Interviewer: The target is an ABC transporter domain-containing protein, possibly just one domain: MTITATSTSAPETERVEPEVLLDVRAISKSFGGRVVLNDMSMRVHAGEVVAFLGANGSGKSTTLRAVNGLIEADSGDIEITGVRLNEASSARKAEARRAAATVFQKIHLVPRRTALQNVCAGGFSRLPAWRSIPPLFGDELKEEAMACLERVGLADRAHDKAGSLSGGQQQRVAIARALCQRPRMILADEPVSALDPRAADDVMRLLRQLAVEEGLGVAAVLHQPQLARLYADRVIGLRDGHLVFDCPTAELDDTELAALYL

The starting binder is a nanobody: EVQLVESGGGVVQPGGSLRLSCAASGFTDPIFLMYWYRQAAGIERELIARIDSLGRTEYVDSVKGRFTISRDNSENTMYLQMNSLRAEDTGLYYCAAATIPPNTREVYRYWGQGTLVTVSS

Where do they meet?

Designer: Every structure and change in binding here comes from computation, not measurement. Numbering runs sequentially along each chain, without an antibody scheme. The binder's CDR3 loop and adjoining framework lie along target residues Glu12 to Pro18. CDR1 meets target Glu213 to Gly215, and CDR2 reaches target Arg182 to Arg184. Each variant swaps binder residues in the best design so far, the reference.

Interviewer: What about p.Leu33Ile with p.Tyr108Trp?

Designer: Leu33 in CDR1 has no lasting contact, while Tyr108 in CDR3 rests against target Arg15. Predicted affinity increases, and this becomes the reference. Ile33 still has no steady partner, and the broader Trp108 covers target Glu14 and Arg15, but neither swap can take sole credit.

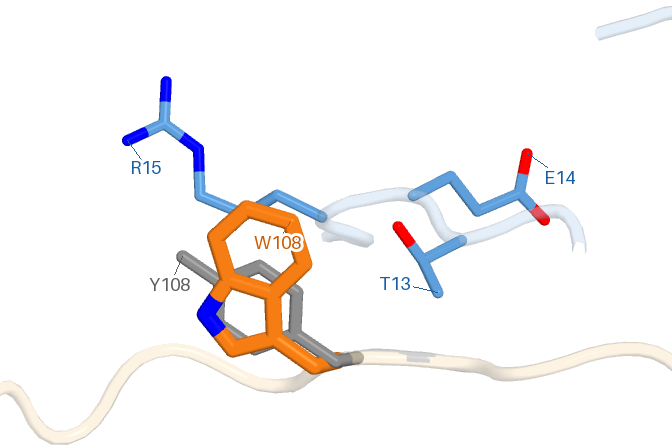
The p.Tyr108Trp swap, old side chain gray and new orange, with target Thr13, Glu14 and Arg15 in blue. Each close-up shows one of several predicted models, with close polar atoms joined by dashes; the text counts only contacts that most of the models share.

Interviewer: And p.Tyr110Thr?

Designer: This CDR3 tyrosine leans on target Thr13. Computed binding hardly moves, so the reference stays. Thr110 hydrogen-bonds to that same residue, perhaps offsetting the lost ring, and binder Glu58 gains a salt bridge to target Arg184.

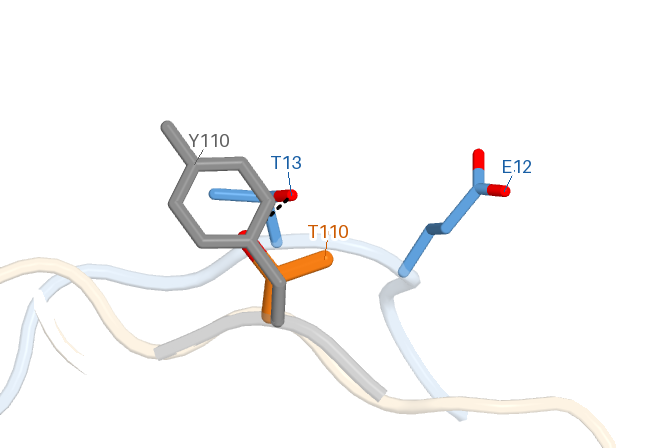
The p.Tyr110Thr swap beside target Glu12 and Thr13.

Interviewer: What does p.Phe32Ser do?

Designer: Phe32 in CDR1 lies against target Glu214 and Gly215. The predicted loss is large, with no reliable placement of the binder. Glycine leaves backbone exposed for a ring to cover, and serine is probably too small for that.

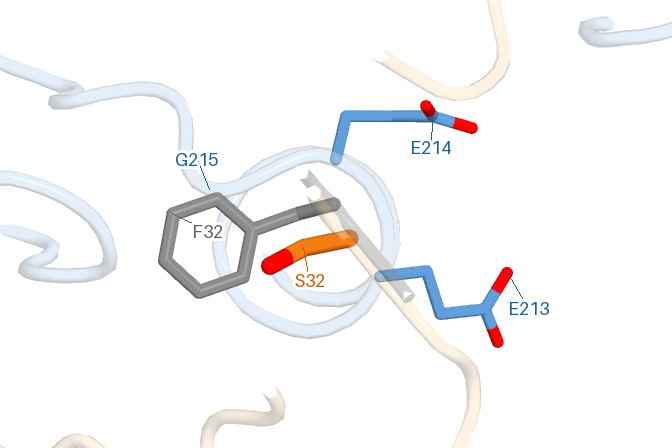
The p.Phe32Ser swap near target Glu213, Glu214 and Gly215.

Interviewer: How about p.Leu54Tyr?

Designer: Leu54 in CDR2 touches target Arg182 and Pro183. Predicted affinity decreases sharply, and the pose is uncertain. A bulky ring with a hydroxyl may not fit there.

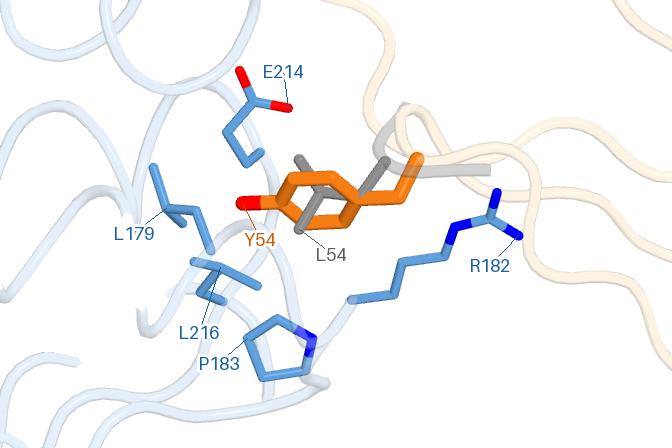
The p.Leu54Tyr swap among target Leu179, Arg182, Pro183 and Leu216.

Interviewer: And p.Arg105His?

Designer: This CDR3 arginine forms a salt bridge with target Asp233, hydrogen-bonds to the target's Gly47 backbone and touches its Val212, but sits near its positive Arg208. Computed binding is about level, and the reference stands. His105 hydrogen-bonds to target Asp233, while binder Leu54 reaches target Leu179 and Leu216. Less charge repulsion may balance the lost contacts.

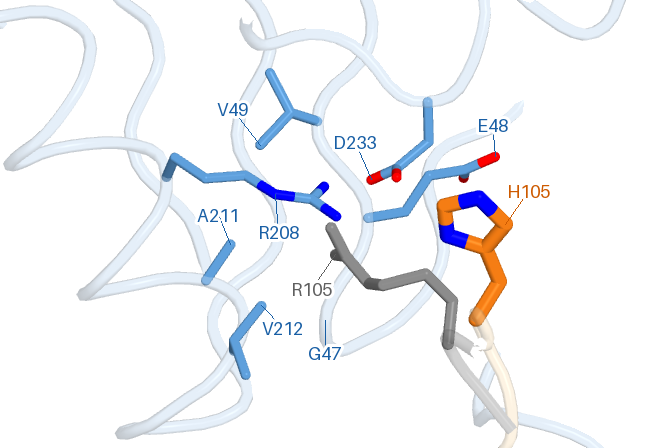
The p.Arg105His swap with target Gly47, Arg208, Val212 and Asp233.

Interviewer: What of p.Pro30Tyr with p.Ile100Leu?

Designer: Pro30 in CDR1 meets target Glu213, and Ile100 in CDR3 grazes the target around Gly47 and Val212. The pair is predicted to destabilize the complex greatly, leaving no trustworthy pose. Crowding or altered loop shape could come from either swap.

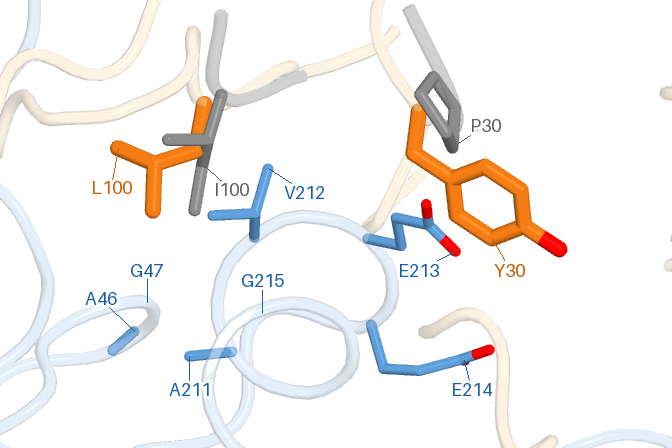
The p.Pro30Tyr and p.Ile100Leu swaps near target Gly47, Val212 and Glu213.

Interviewer: And p.Pro30Lys with p.Arg109Phe?

Designer: Pro30 touches target Glu213. Arg109 in CDR3 holds target Glu14 by a backbone hydrogen bond and a salt bridge, and contacts target Val16. Computed binding goes down steeply, without a dependable pose. Losing proline's rigidity, arginine's contacts or both might explain it.

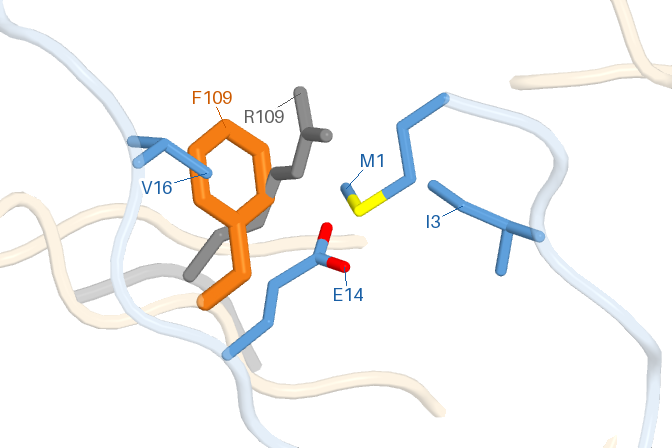
The p.Arg109Phe swap, laid onto the reference pose, near target Glu14 and Val16.

Interviewer: What happens with p.Pro101Ser?

Designer: Pro101 in CDR3 makes no consistent contact. There is a predicted gain, so this becomes the reference. Serine has no steady partner either, though binder Glu58 now pairs with target Arg184. The effect may be indirect, through loop flexibility.

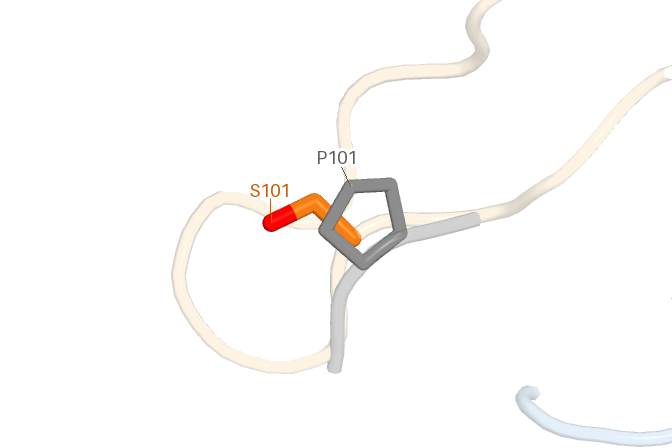
The p.Pro101Ser swap, with no target residue close enough to draw.

Interviewer: How about p.Val107Ile with p.Trp108Tyr?

Designer: Val107 in CDR3 pairs its backbone with target Val16 and nestles against it and target Pro18. Trp108 covers target Glu14 and Arg15. Predicted affinity is essentially unchanged, so neither swap stays. Ile107 keeps valine's contacts and Tyr108 touches target Thr13 and Arg15, suggesting that similar side chains suffice.

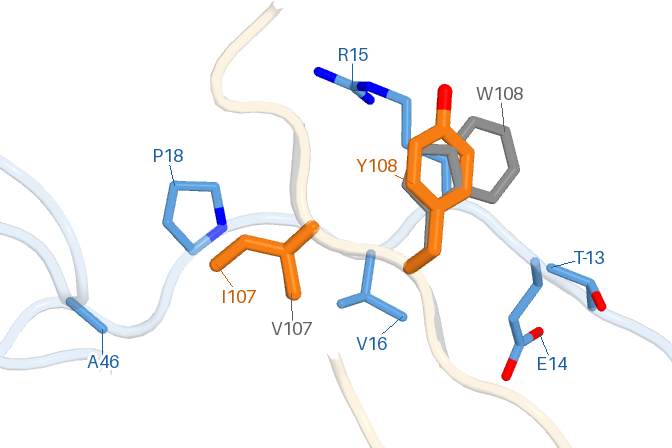
The p.Val107Ile and p.Trp108Tyr swaps along target Thr13 to Val16 and Pro18.

Interviewer: And p.Leu54Phe with p.Arg56Lys?

Designer: Leu54 now sits against target Leu179, Pro183 and Leu216. Arg56, also in CDR2, touches target Ala99 and Arg184 and hydrogen-bonds to the target's Arg182 backbone. Computed binding goes down. Phe54 trades target Pro183 for Glu214, and Lys56 keeps only target Arg184. Ring bulk or the lost hydrogen bond may outweigh new framework contacts elsewhere.

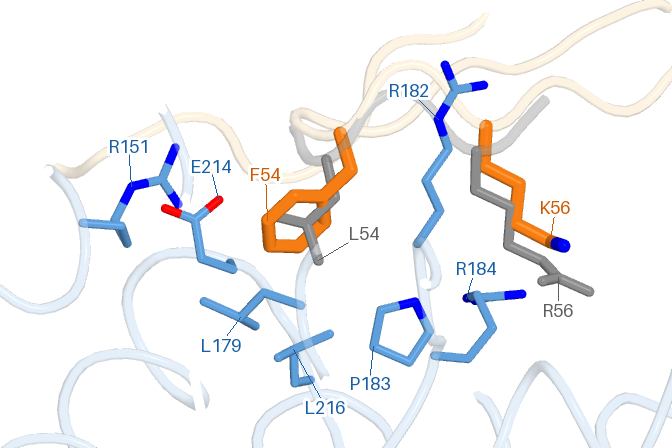
The p.Leu54Phe and p.Arg56Lys swaps near target Leu179, Arg182, Arg184 and Leu216.

Interviewer: What about p.Arg50Phe with p.Arg109Asn?

Designer: Arg50 in CDR2 forms a salt bridge with target Glu19, close to target Arg184, and Arg109 forms one with target Glu14. A large predicted loss follows, and the binder cannot be placed reliably. Removing both charge pairs may be responsible.

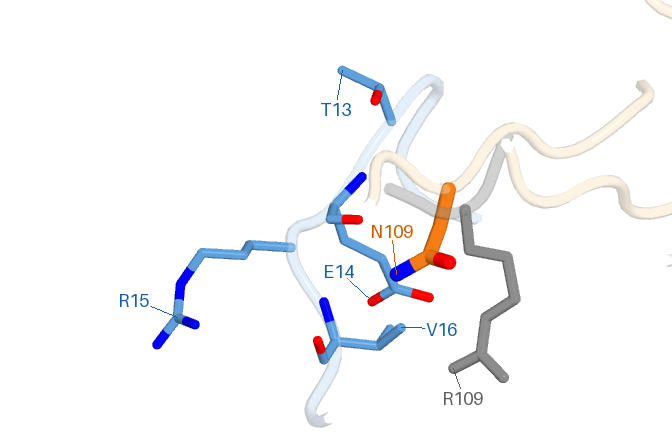
The p.Arg109Asn swap, laid onto the reference pose, beside target Thr13 to Val16.

Interviewer: And p.Val107Asn?

Designer: Valine lies against target Val16 and Pro18. Predicted affinity decreases greatly. Asn107 keeps those contacts and the backbone bond, but the pose shifts: binder Arg105 leaves target Val212, and binder Trp111 loses its hydrogen bond to target Glu14. A polar amide probably suits this nonpolar patch poorly.

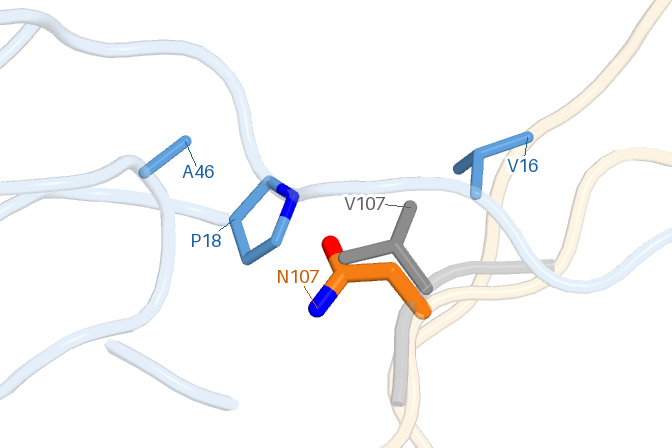
The p.Val107Asn swap near target Val16, Pro18 and Ala46.

Interviewer: What comes of p.Phe32His with p.Arg105His?

Designer: Phe32 covers target Glu214 and Gly215, while Arg105 reaches target Gly47, Val212 and Asp233. This variant is predicted to destabilize the complex. Of those target partners, His32 keeps only Gly215 and His105 only Asp233. Binder Glu58 loses its salt bridge, though binder Ile100 gains target Ala46. Since p.Arg105His alone is neutral on an earlier reference, losing phenylalanine is the likelier cause.

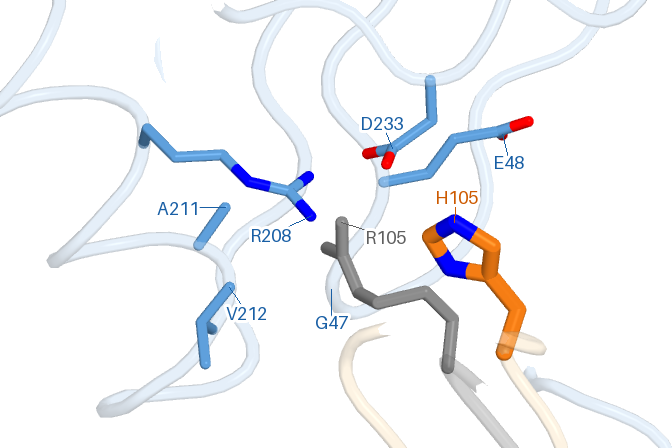
The p.Arg105His swap beside target Gly47, Val212 and Asp233.

Interviewer: How about p.Ala98Glu?

Designer: Ala98 in CDR3 has no regular target partner. Computed binding stays about the same, as does the reference. Glu98 only brushes target Val16, probably adding little, and binder Arg109 stops packing against target Glu14.

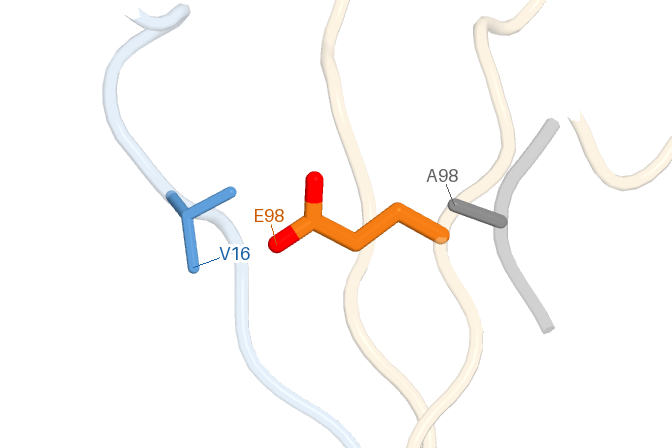
The p.Ala98Glu swap near target Val16.

Interviewer: And p.Arg109His?

Designer: Arginine holds target Glu14 through both backbone and charge, and touches target Val16. The result is a predicted loss. His109 keeps the backbone bond and the valine contact, but loses the salt bridge and packing with target Glu14, whose hydrogen bond to binder Trp111 also goes. Shorter and mostly uncharged, histidine may support this network less well.

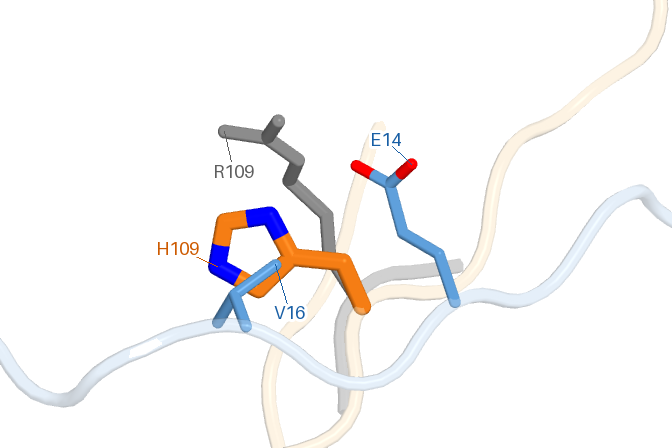
The p.Arg109His swap beside target Glu14 and Val16.

Interviewer: What about p.Val107Ile alone?

Designer: Valine contacts target Val16 and Pro18. Predicted affinity holds roughly steady, so valine stays. Isoleucine makes the same contacts and appears interchangeable. That suggests restoring Tyr108 in the earlier pair is also neutral, so Trp108 need not explain the first predicted gain.

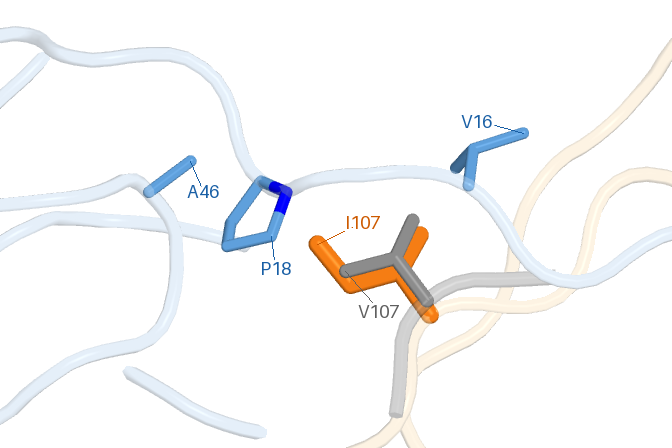
The p.Val107Ile swap near target Val16, Pro18 and Ala46.

Interviewer: And p.Asp52Gly with p.Ala98Glu?

Designer: Asp52 in CDR2 skims target Pro183 and Arg184, and Ala98 lacks a steady contact. The pair is predicted to stabilize the complex and becomes the reference. Gly52 has no lasting partner and Glu98 grazes target Val16. Binder Leu54 gains target Glu214, while binder Arg56 packs against target Arg182 and bonds to the target's Glu95 backbone. Binder Glu58 and Arg109 lose their salt bridges, so neither bridge seems essential. With p.Ala98Glu neutral alone, glycine probably lets CDR2 settle differently, though the swaps may cooperate.

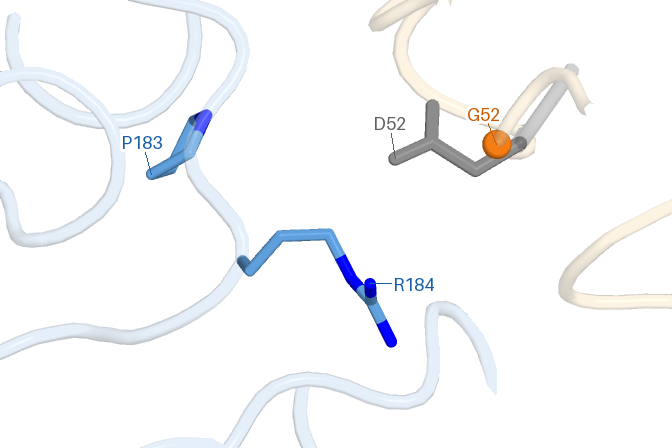
The p.Asp52Gly swap beside target Pro183 and Arg184.

Interviewer: Which design is best overall?

Designer: That one, carrying p.Leu33Ile, p.Asp52Gly, p.Ala98Glu, p.Pro101Ser and p.Tyr108Trp. It shows a large predicted gain over the start, with a confidently modelled interface.

Its sequence is: EVQLVESGGGVVQPGGSLRLSCAASGFTDPIFIMYWYRQAAGIERELIARIGSLGRTEYVDSVKGRFTISRDNSENTMYLQMNSLRAEDTGLYYCAAETISPNTREVWRYWGQGTLVTVSS

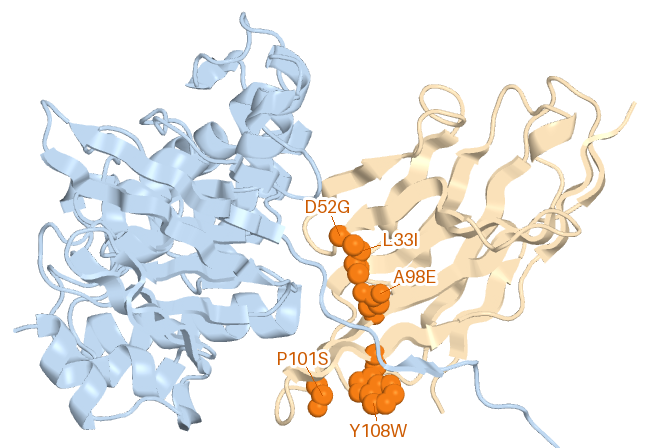
The final complex, target pale blue and binder pale orange, with side chains that differ from the start as orange spheres.

Interviewer: What does this target want from a binder?

Designer: The predictions favor backbone pairing from binder positions 107, 109 and 111 to target Val16, Glu14 and Glu12, with valine or isoleucine at 107 and arginine at 109. On the binder they also favor Phe32 over the target's Gly215, Leu54 in a largely nonpolar patch, and probably Arg56 for reaching the target's backbone.

Binder position 105 tolerates histidine, 108 tyrosine or tryptophan, and 110 threonine. Small residues at 52 and 101 appear to help without steady contacts. The predictions argue against serine or histidine at 32, aromatic rings at 54 and a polar amide at 107. Binder Pro30, Arg50 and Ile100 are prudently kept, although their predicted losses come only from paired swaps.